Q: The target is an acylphosphatase from Chitinophagaceae: MQKTVAITVRGKVQGVWFRRYTLEKAQQLLLTGTVRNTPDGDVAVVATGTEDQLADFIEWCWMGSPKSKVTSVTVEDKELQKFEGFEVVR

The starting binder is a nanobody: EVQLQASGGGLVQPGGSLRLSCAASGITSSINAMSWYRQAPGKQREVVATIFSSGRIFYQDSVEGRFTISRDMAKNTVYLQMNSLKPEDTAVYFCNAGVGRWFNDQYWGQGTQVTVSS

Backbone model:
Amino acid sequence: MQKTVAITVRGKVQGVWFRRYTLEKAQQLLLTGTVRNTPDGDVAVVATGTEDQLADFIEWCWMGSPKSKVTSVTVEDKELQKFEGFEVVR
Amino acid sequence: EVQLQASGGGLVQPGGSLRLSCAASGITSSINAMSWYRQAPGKQREVVATIFSSGRIFYQDSVEGRFTISRDMAKNTVYLQMNSLKPEDTAVYFCNAGVGRWFNDQYWGQGTQVTVSS
Repeated sequence: MQKTVAITVRGKVQGVWFRRYTLEKAQQLLLTGTVRNTPDGDVAVVATGTEDQLADFIEWCWMGSPKSKVTSVTVEDKELQKFEGFEVVR
Repeated sequence: EVQLQASGGGLVQPGGSLRLSCAASGITSSINAMSWYRQAPGKQREVVATIFSSGRIFYQDSVEGRFTISRDMAKNTVYLQMNSLKPEDTAVYFCNAGVGRWFNDQYWGQGTQVTVSS
């Protein structure tokens, strides 16, 4: 059963290729959705997948990209949304 | 009823060590993450280290190499070994247990004060 979550990743997460690594990880886990930088300096992800795929992805978000410094990850359940793939958006 | 009991804080000199512990009781669901957070005066609470049920461990960059998170599965207890302590490590330290697939059901222990000062 698929679910959709909104994930906010805080810390030194912009300008460190976070969104590119997020795209790669999401594709490995067969997730669909989007990743974007926010005006507040965070990274926002909306992801659709199974609970197991999403849990693995959320654990990865704490590690982040090699040059990132993640300080918090918060997750909010959302109504199911269907996406064509996983995209980096502005 | 879920309870987290944190202990091990104190006053130490720079370069010293402390070991924090946090025992969890009353939890009927799987604990999927256990964490230590800290809050210094005038600052937001921040994660220090997390150990996930998957075996993954996260450390904040400023403590990696100096702090070690571990757990004793038989005692349902998480530990934070803090070595090479610096004045900037001074804070109230809180343990946290994340229950549920997204760690959304969070339970907090009482804080324990760590003070690193000459």

How does it sit on the target?

A: It lies against a helix and a neighbouring strand. In the binder's CDR2, Phe52 and Phe58 rest on target Trp62, while Ser54 hydrogen-bonds to target Glu59 and Arg56 forms salt bridges with target Asp56 and Glu59. In CDR3, Trp102 nestles among target Val5, Leu54, Ala55, Ile58 and Val75 and hydrogen-bonds to Asp77, with binder Phe103 alongside, against target Ile58 and Glu59.

Numbering is sequential along each chain, not by an antibody scheme. Every structure and outcome here is computed, and none has been tested experimentally. Each candidate is built from and compared with the incumbent, the best design so far.

Q: Is it correct to say that the p.Asn104Phe candidate outperforms the starting design?

A: Incorrect; it is predicted to underperform. Binder Asn104, in CDR3, only grazes target Val75 and Asp77. With phenylalanine there, the binder has no reliable placement, so a bulky ring may fit poorly beside this strand.

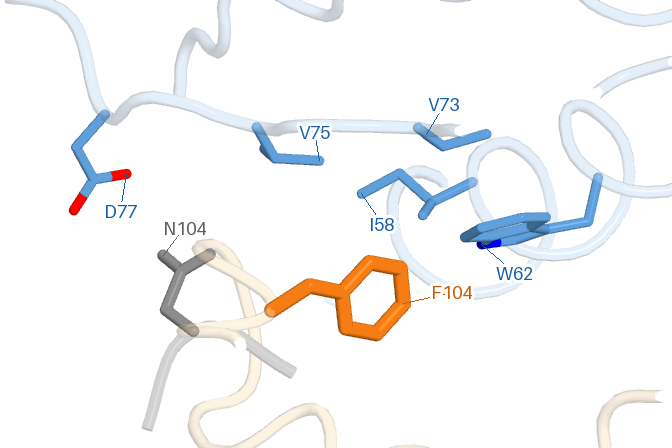
Binder p.Asn104Phe with target Val73, Val75 and Asp77; in the close-ups, the old side chain is gray, the new one orange and the target's residues blue. Here and below, any dashes link polar atoms that lie close in one sampled model; a bond that most other predictions lack is treated as absent in the text.

Q: True or false: p.Asn32Gly/p.Phe58Trp strengthens binding.

A: True, predicted binding improves, and this becomes the incumbent. Binder position 32, in CDR1, makes no lasting contact before or after. The larger ring of Trp58 keeps the packing on target Trp62, reaches Met63 and hydrogen-bonds to the Trp62 backbone. Elsewhere, binder Arg101 swaps target Asp52 for Asp77, nearing the like-charged Lys3, and binder Asn104 gains a hydrogen bond to the target's Val75 backbone. Neither replacement can be credited alone.

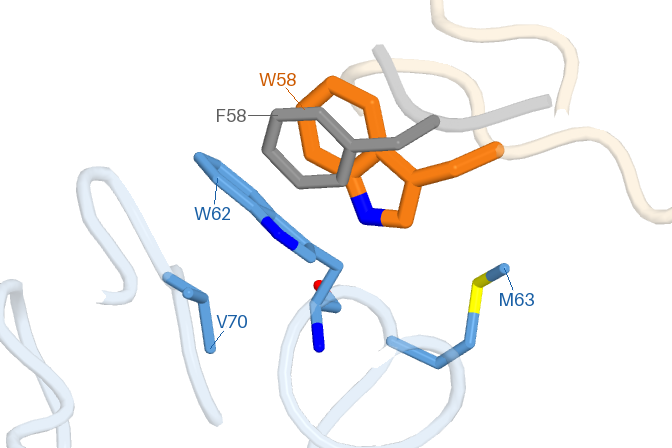
Binder p.Phe58Trp with target Trp62, Met63 and Val70.

Q: Is the p.Trp58Ile/p.Phe103Tyr candidate going to bind the target worse?

A: Yes, worse, by prediction, and its position on the target becomes uncertain. Isoleucine lacks the broad ring that binder Trp58 lays on target Trp62 and Met63, while tyrosine adds a polar hydroxyl to the ring lying on target Ile58 and Glu59. Either could be responsible.

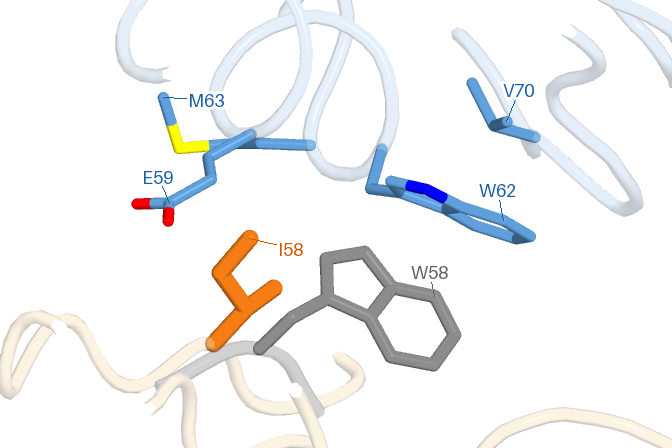
Binder p.Trp58Ile with target Glu59, Trp62 and Met63.

Q: How does p.Asn104Asp look for binding?

A: Poor; modelled binding deteriorates. Binder Asn104 hydrogen-bonds to the backbone of target Val75, whereas aspartate merely brushes Val73 and Val75. An amide can donate a hydrogen bond and a carboxylate cannot, which may explain the loss. Binder Trp58 also loses its hydrogen bond to target Trp62.

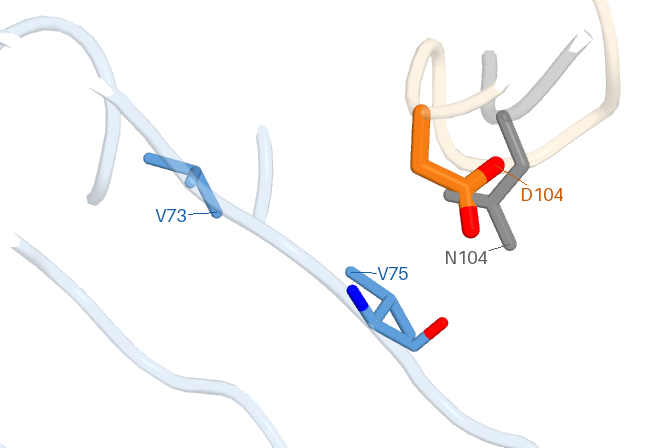
Binder p.Asn104Asp with target Val73 and Val75.

Q: Say whether p.Phe103Met raises binding.

A: It does, by a large predicted margin, making this the incumbent. Binder Phe103 touches target Ile58 and Glu59, while methionine rests on Glu59 only. Meanwhile binder Phe52 reaches target Met63 and binder Gln106 meets target Trp62, although Trp58 gives up its hydrogen bond. The flexible side chain may let neighbouring residues settle better against the helix, but the contacts do not fully explain so large a gain.

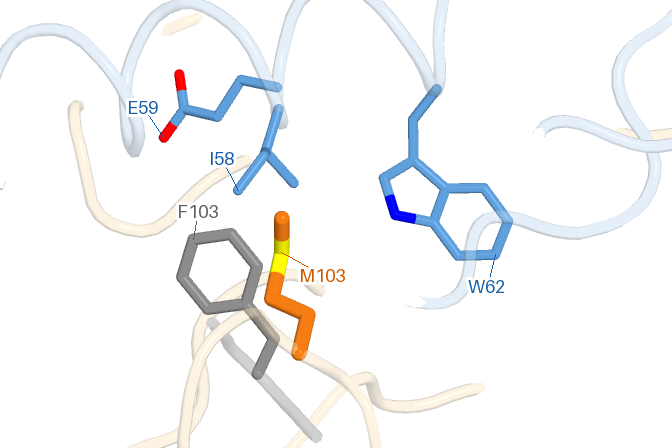
Binder p.Phe103Met with target Ile58, Glu59 and Trp62.

Q: Tell me whether p.Asn104Asp affects binding now that binder Met103 is in place.

A: It seems to: predicted binding weakens sharply. Binder Asn104 both leans on target Val75 and hydrogen-bonds to its backbone. Aspartate does neither and only skims target Trp62 and Val73, again suggesting that this strand suits a neutral amide.

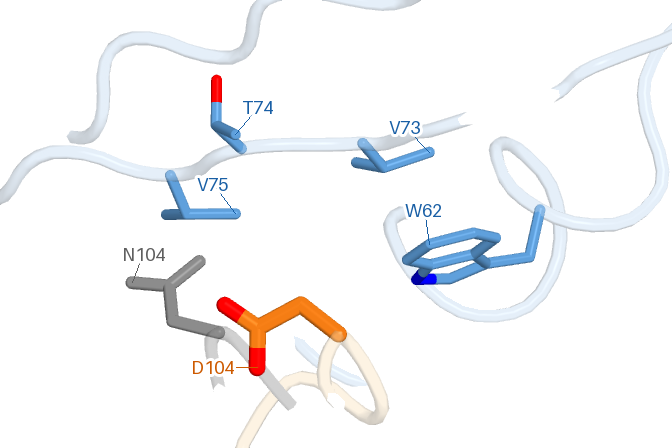
Binder p.Asn104Asp with target Trp62, Val73, Thr74 and Val75.

Q: Is it correct to say that p.Trp58Leu/p.Asn104Thr outperforms the incumbent?

A: Incorrect; it is predicted to fall far short, with no dependable binding arrangement. Leucine offers target Met63 less surface than binder Trp58 does, and threonine may be too short to reproduce the bond from binder Asn104 to target Val75. The two effects cannot be separated.

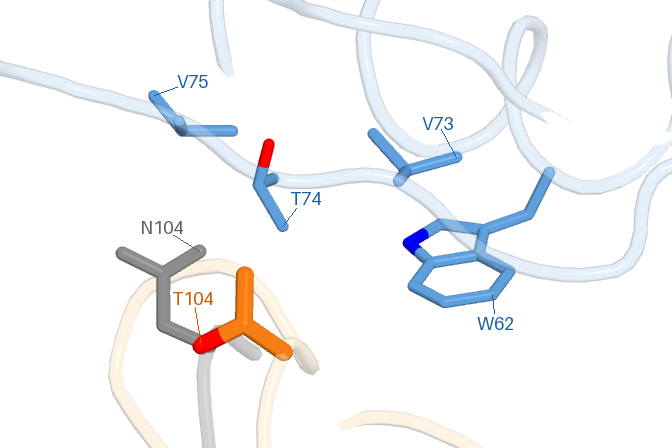
Binder p.Asn104Thr with target Trp62, Val73, Thr74 and Val75.

Q: True or false: p.Phe52Lys strengthens binding.

A: False; binding is expected to get much weaker. Binder Phe52 covers target Glu59, Trp62 and Met63, and the lysine candidate finds no convincing fit. Although Glu59 is acidic, this patch probably needs a nonpolar face more than a positive charge.

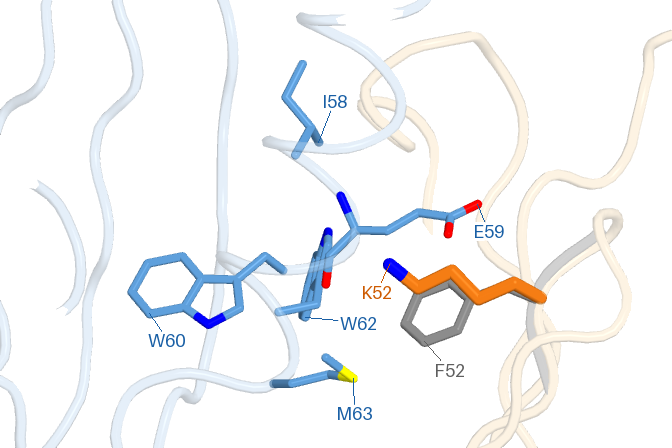
Binder p.Phe52Lys, laid onto the earlier design's pose, with target Glu59, Trp62 and Met63.

Q: Is p.Trp58Tyr/p.Trp102His going to bind worse?

A: Yes, it is computed to bind worse. Binder Tyr58 keeps the contact with target Met63. Binder His102 retains the hydrogen bond to target Asp77 and the packing on Ile58 and Val75, but loses Val5, Glu51, Leu54 and Ala55. An underfilled hydrophobic pocket is a plausible cause, though the tyrosine may contribute.

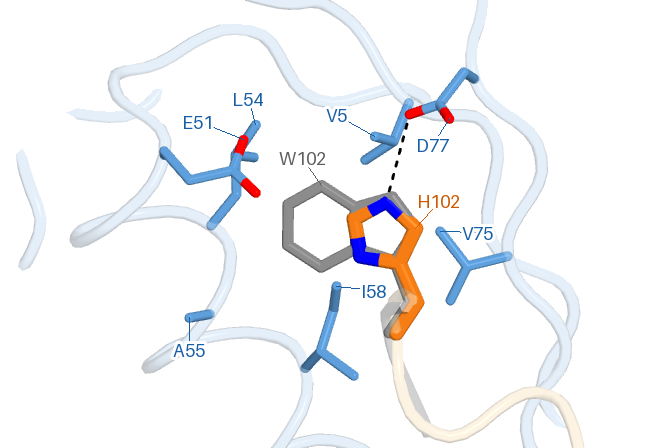
Binder p.Trp102His with target Val5, Glu51, Leu54, Ala55, Ile58, Val75 and Asp77.

Q: How does p.Arg101Gln/p.Gln106Lys look for binding?

A: Very poor; predicted binding deteriorates greatly. In the incumbent, binder Arg101 forms salt bridges with target Glu51 and Asp77. Glutamine avoids the like charge of target Lys3 but keeps only a hydrogen bond to Glu51. Binder Lys106 hardly reaches target Trp62, where Gln106 rests. Both losses could matter.

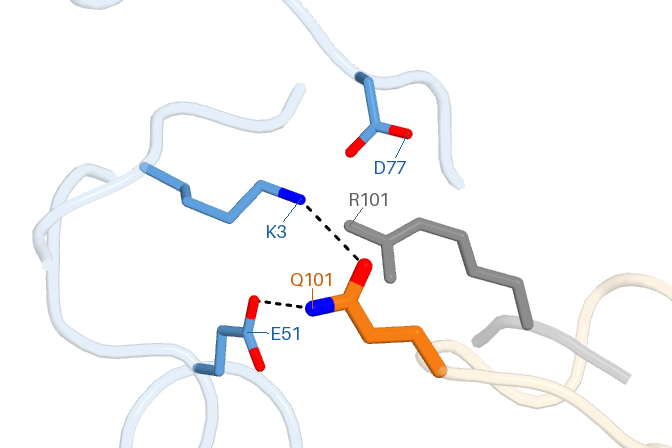
Binder p.Arg101Gln with target Lys3, Glu51 and Asp77.

Q: Say whether p.Gln106Val raises binding.

A: It doesn't; it lowers it greatly in the prediction. Binder Gln106, late in CDR3, lies against target Trp62, and with valine the complex is poorly defined. The short, branched side chain may miss that ring or disturb the loop's shape.

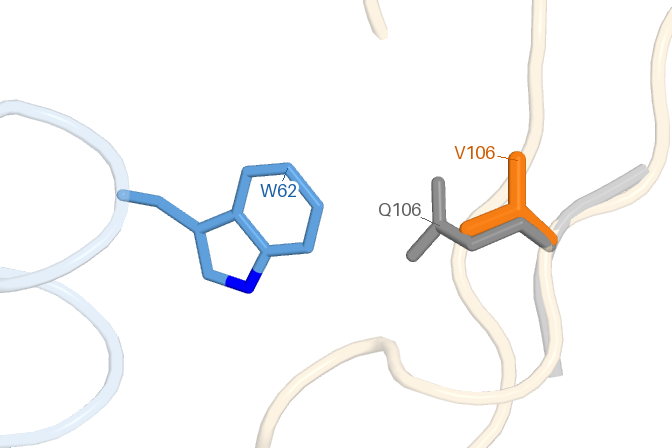
Binder p.Gln106Val, laid onto the earlier design's pose, with target Trp62.

Q: Tell me whether p.Ser54His affects binding.

A: It seems to: modelled binding weakens considerably. Both binder Ser54 and the histidine hydrogen-bond to target Glu59, so the contacts leave the drop unexplained.

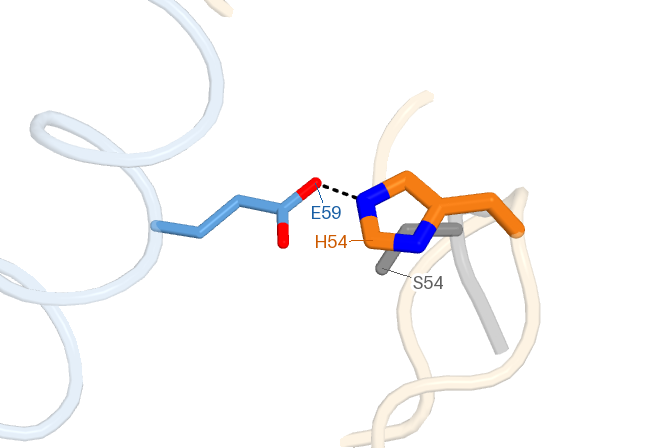
Binder p.Ser54His with target Glu59.

Q: Is it correct to say that p.Arg56Gly outperforms the incumbent?

A: Incorrect; it is expected to underperform badly. Binder Arg56 pairs with target Asp56 and Glu59 and lies along Met63. Glycine makes no lasting contact, and binder Met103 also slips off target Glu59. The arginine's interactions apparently outweigh any repulsion from nearby target Lys25.

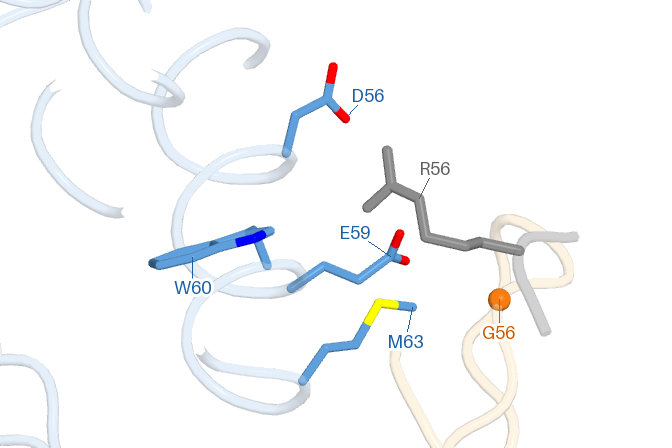
Binder p.Arg56Gly with target Asp56, Glu59 and Met63.

Q: True or false: p.Arg56Tyr strengthens binding.

A: False; predicted binding gets far weaker, and no clear docking position emerges. Tyrosine supplies bulk but cannot form salt bridges with target Asp56 and Glu59. Together with the glycine result, this suggests that binder position 56 needs a long, positive side chain.

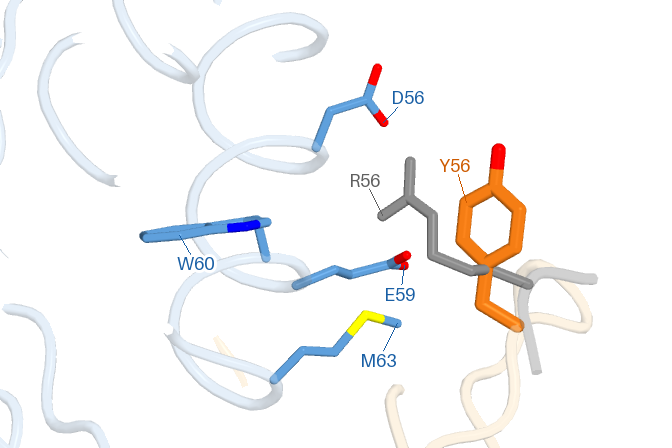
Binder p.Arg56Tyr with target Asp56, Glu59 and Met63.

Q: Is p.Ser54Arg going to bind worse?

A: No, about equally in the prediction, so the incumbent stays. In place of serine's hydrogen bond to target Glu59, binder Arg54 forms salt bridges with target Asp52, Asp56 and Glu59 and touches Ala55. However, binder Arg56 loses its bridge to target Asp56. The two arginines may be competing for the same acidic patch.

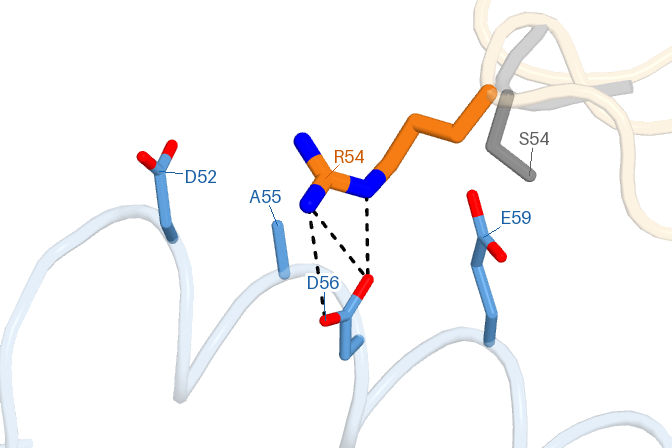
Binder p.Ser54Arg with target Asp52, Ala55, Asp56 and Glu59.

Q: How does p.Gly98Leu look for binding?

A: Promising: computed binding improves, and this candidate becomes the incumbent. Binder Gly98, near the start of CDR3, has no stable contact, whereas leucine lies against target Trp62. Binder Gln106 leaves that ring, and binder Met103 gains contact with target Ile58. Leucine probably gives the tryptophan a better hydrophobic partner.

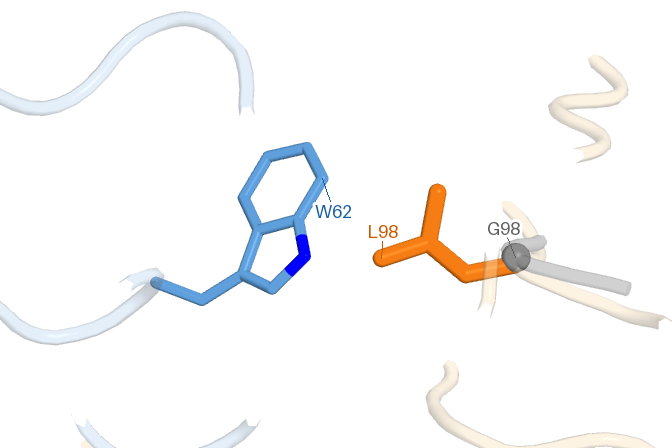
Binder p.Gly98Leu with target Trp62.

Q: Say whether p.Ser54Thr/p.Leu98Ile raises binding.

A: It doesn't; predicted binding falls steeply. Binder Thr54 keeps the hydrogen bond to target Glu59 and adds packing, while Ile98 still meets target Trp62, now joined by binder Met103 and Gln106. Binder Arg56, however, loses its salt bridge to target Asp56. That loss also occurs harmlessly with Arg54, where new bridges may compensate. Both new side chains branch near the backbone and could strain the loops, but the contacts identify no clear cause.

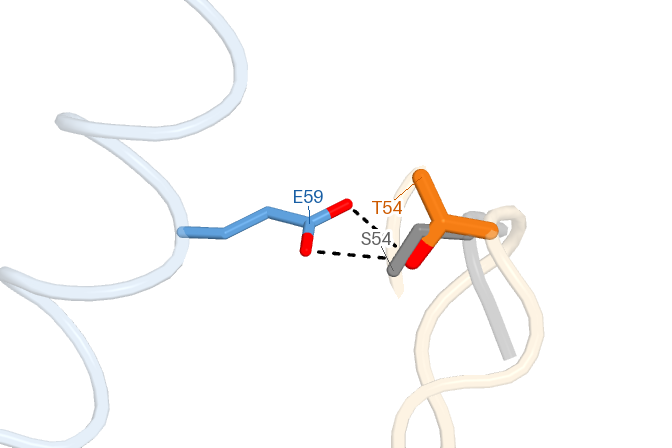
Binder p.Ser54Thr with target Glu59.

Q: Tell me whether p.Ser53Ala affects binding.

A: It doesn't appear to in the prediction, and the incumbent stays. Serine and alanine at this CDR2 position both only graze target Glu59, so the hydroxyl seems to contribute little.

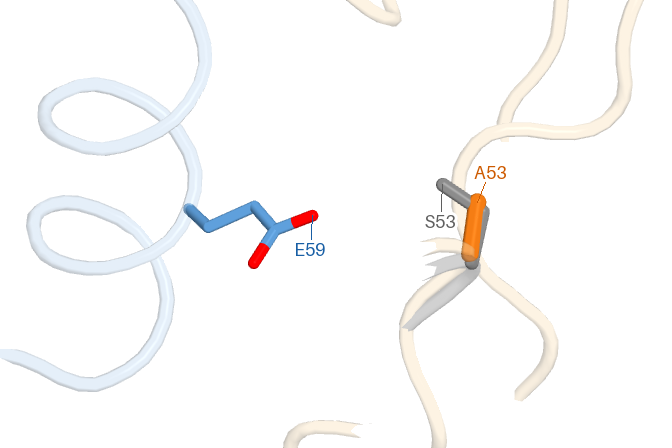
Binder p.Ser53Ala with target Glu59.

Q: Which design comes out best overall?

A: The one carrying p.Asn32Gly/p.Phe58Trp/p.Gly98Leu/p.Phe103Met. It is predicted to bind far better than the start, with a confidently modelled interface.

Its sequence is: EVQLQASGGGLVQPGGSLRLSCAASGITSSIGAMSWYRQAPGKQREVVATIFSSGRIWYQDSVEGRFTISRDMAKNTVYLQMNSLKPEDTAVYFCNALVGRWMNDQYWGQGTQVTVSS

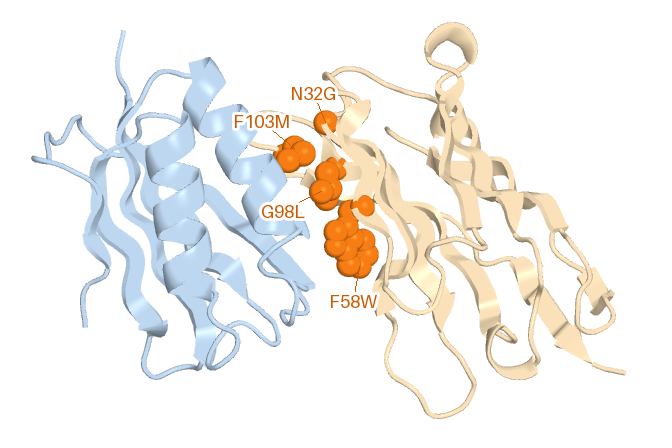
The whole final complex, with the target pale blue, the binder pale orange and the side chains that differ from the start as orange spheres.

Q: What does this target want from a binder?

A: The predictions favor nonpolar cover for the target helix around Ile58, Trp62 and Met63. The binder supplies this with aromatic Phe52, Leu98 and flexible Met103, and with Trp58, though that residue's effect is never isolated. Binder Trp102 fills the pocket between helix and strand, where a large ring appears preferable.

Around that core, the predictions favor binder Arg56 facing target Asp56 and Glu59, a neutral amide at binder position 104 for the target's Val75 backbone, and probably binder Arg101 facing target Glu51 and Asp77. Binder position 54 does equally well with serine or arginine against target Glu59, and position 53 accepts alanine.

They disfavor lysine at binder position 52, histidine at 54, removing the charge at 56, and aspartate or phenylalanine at 104. Valine at 106 and the pairing of Thr54 with Ile98 are also best avoided. Extra contacts alone do not ensure better predicted binding, particularly when they come at the cost of an existing salt bridge.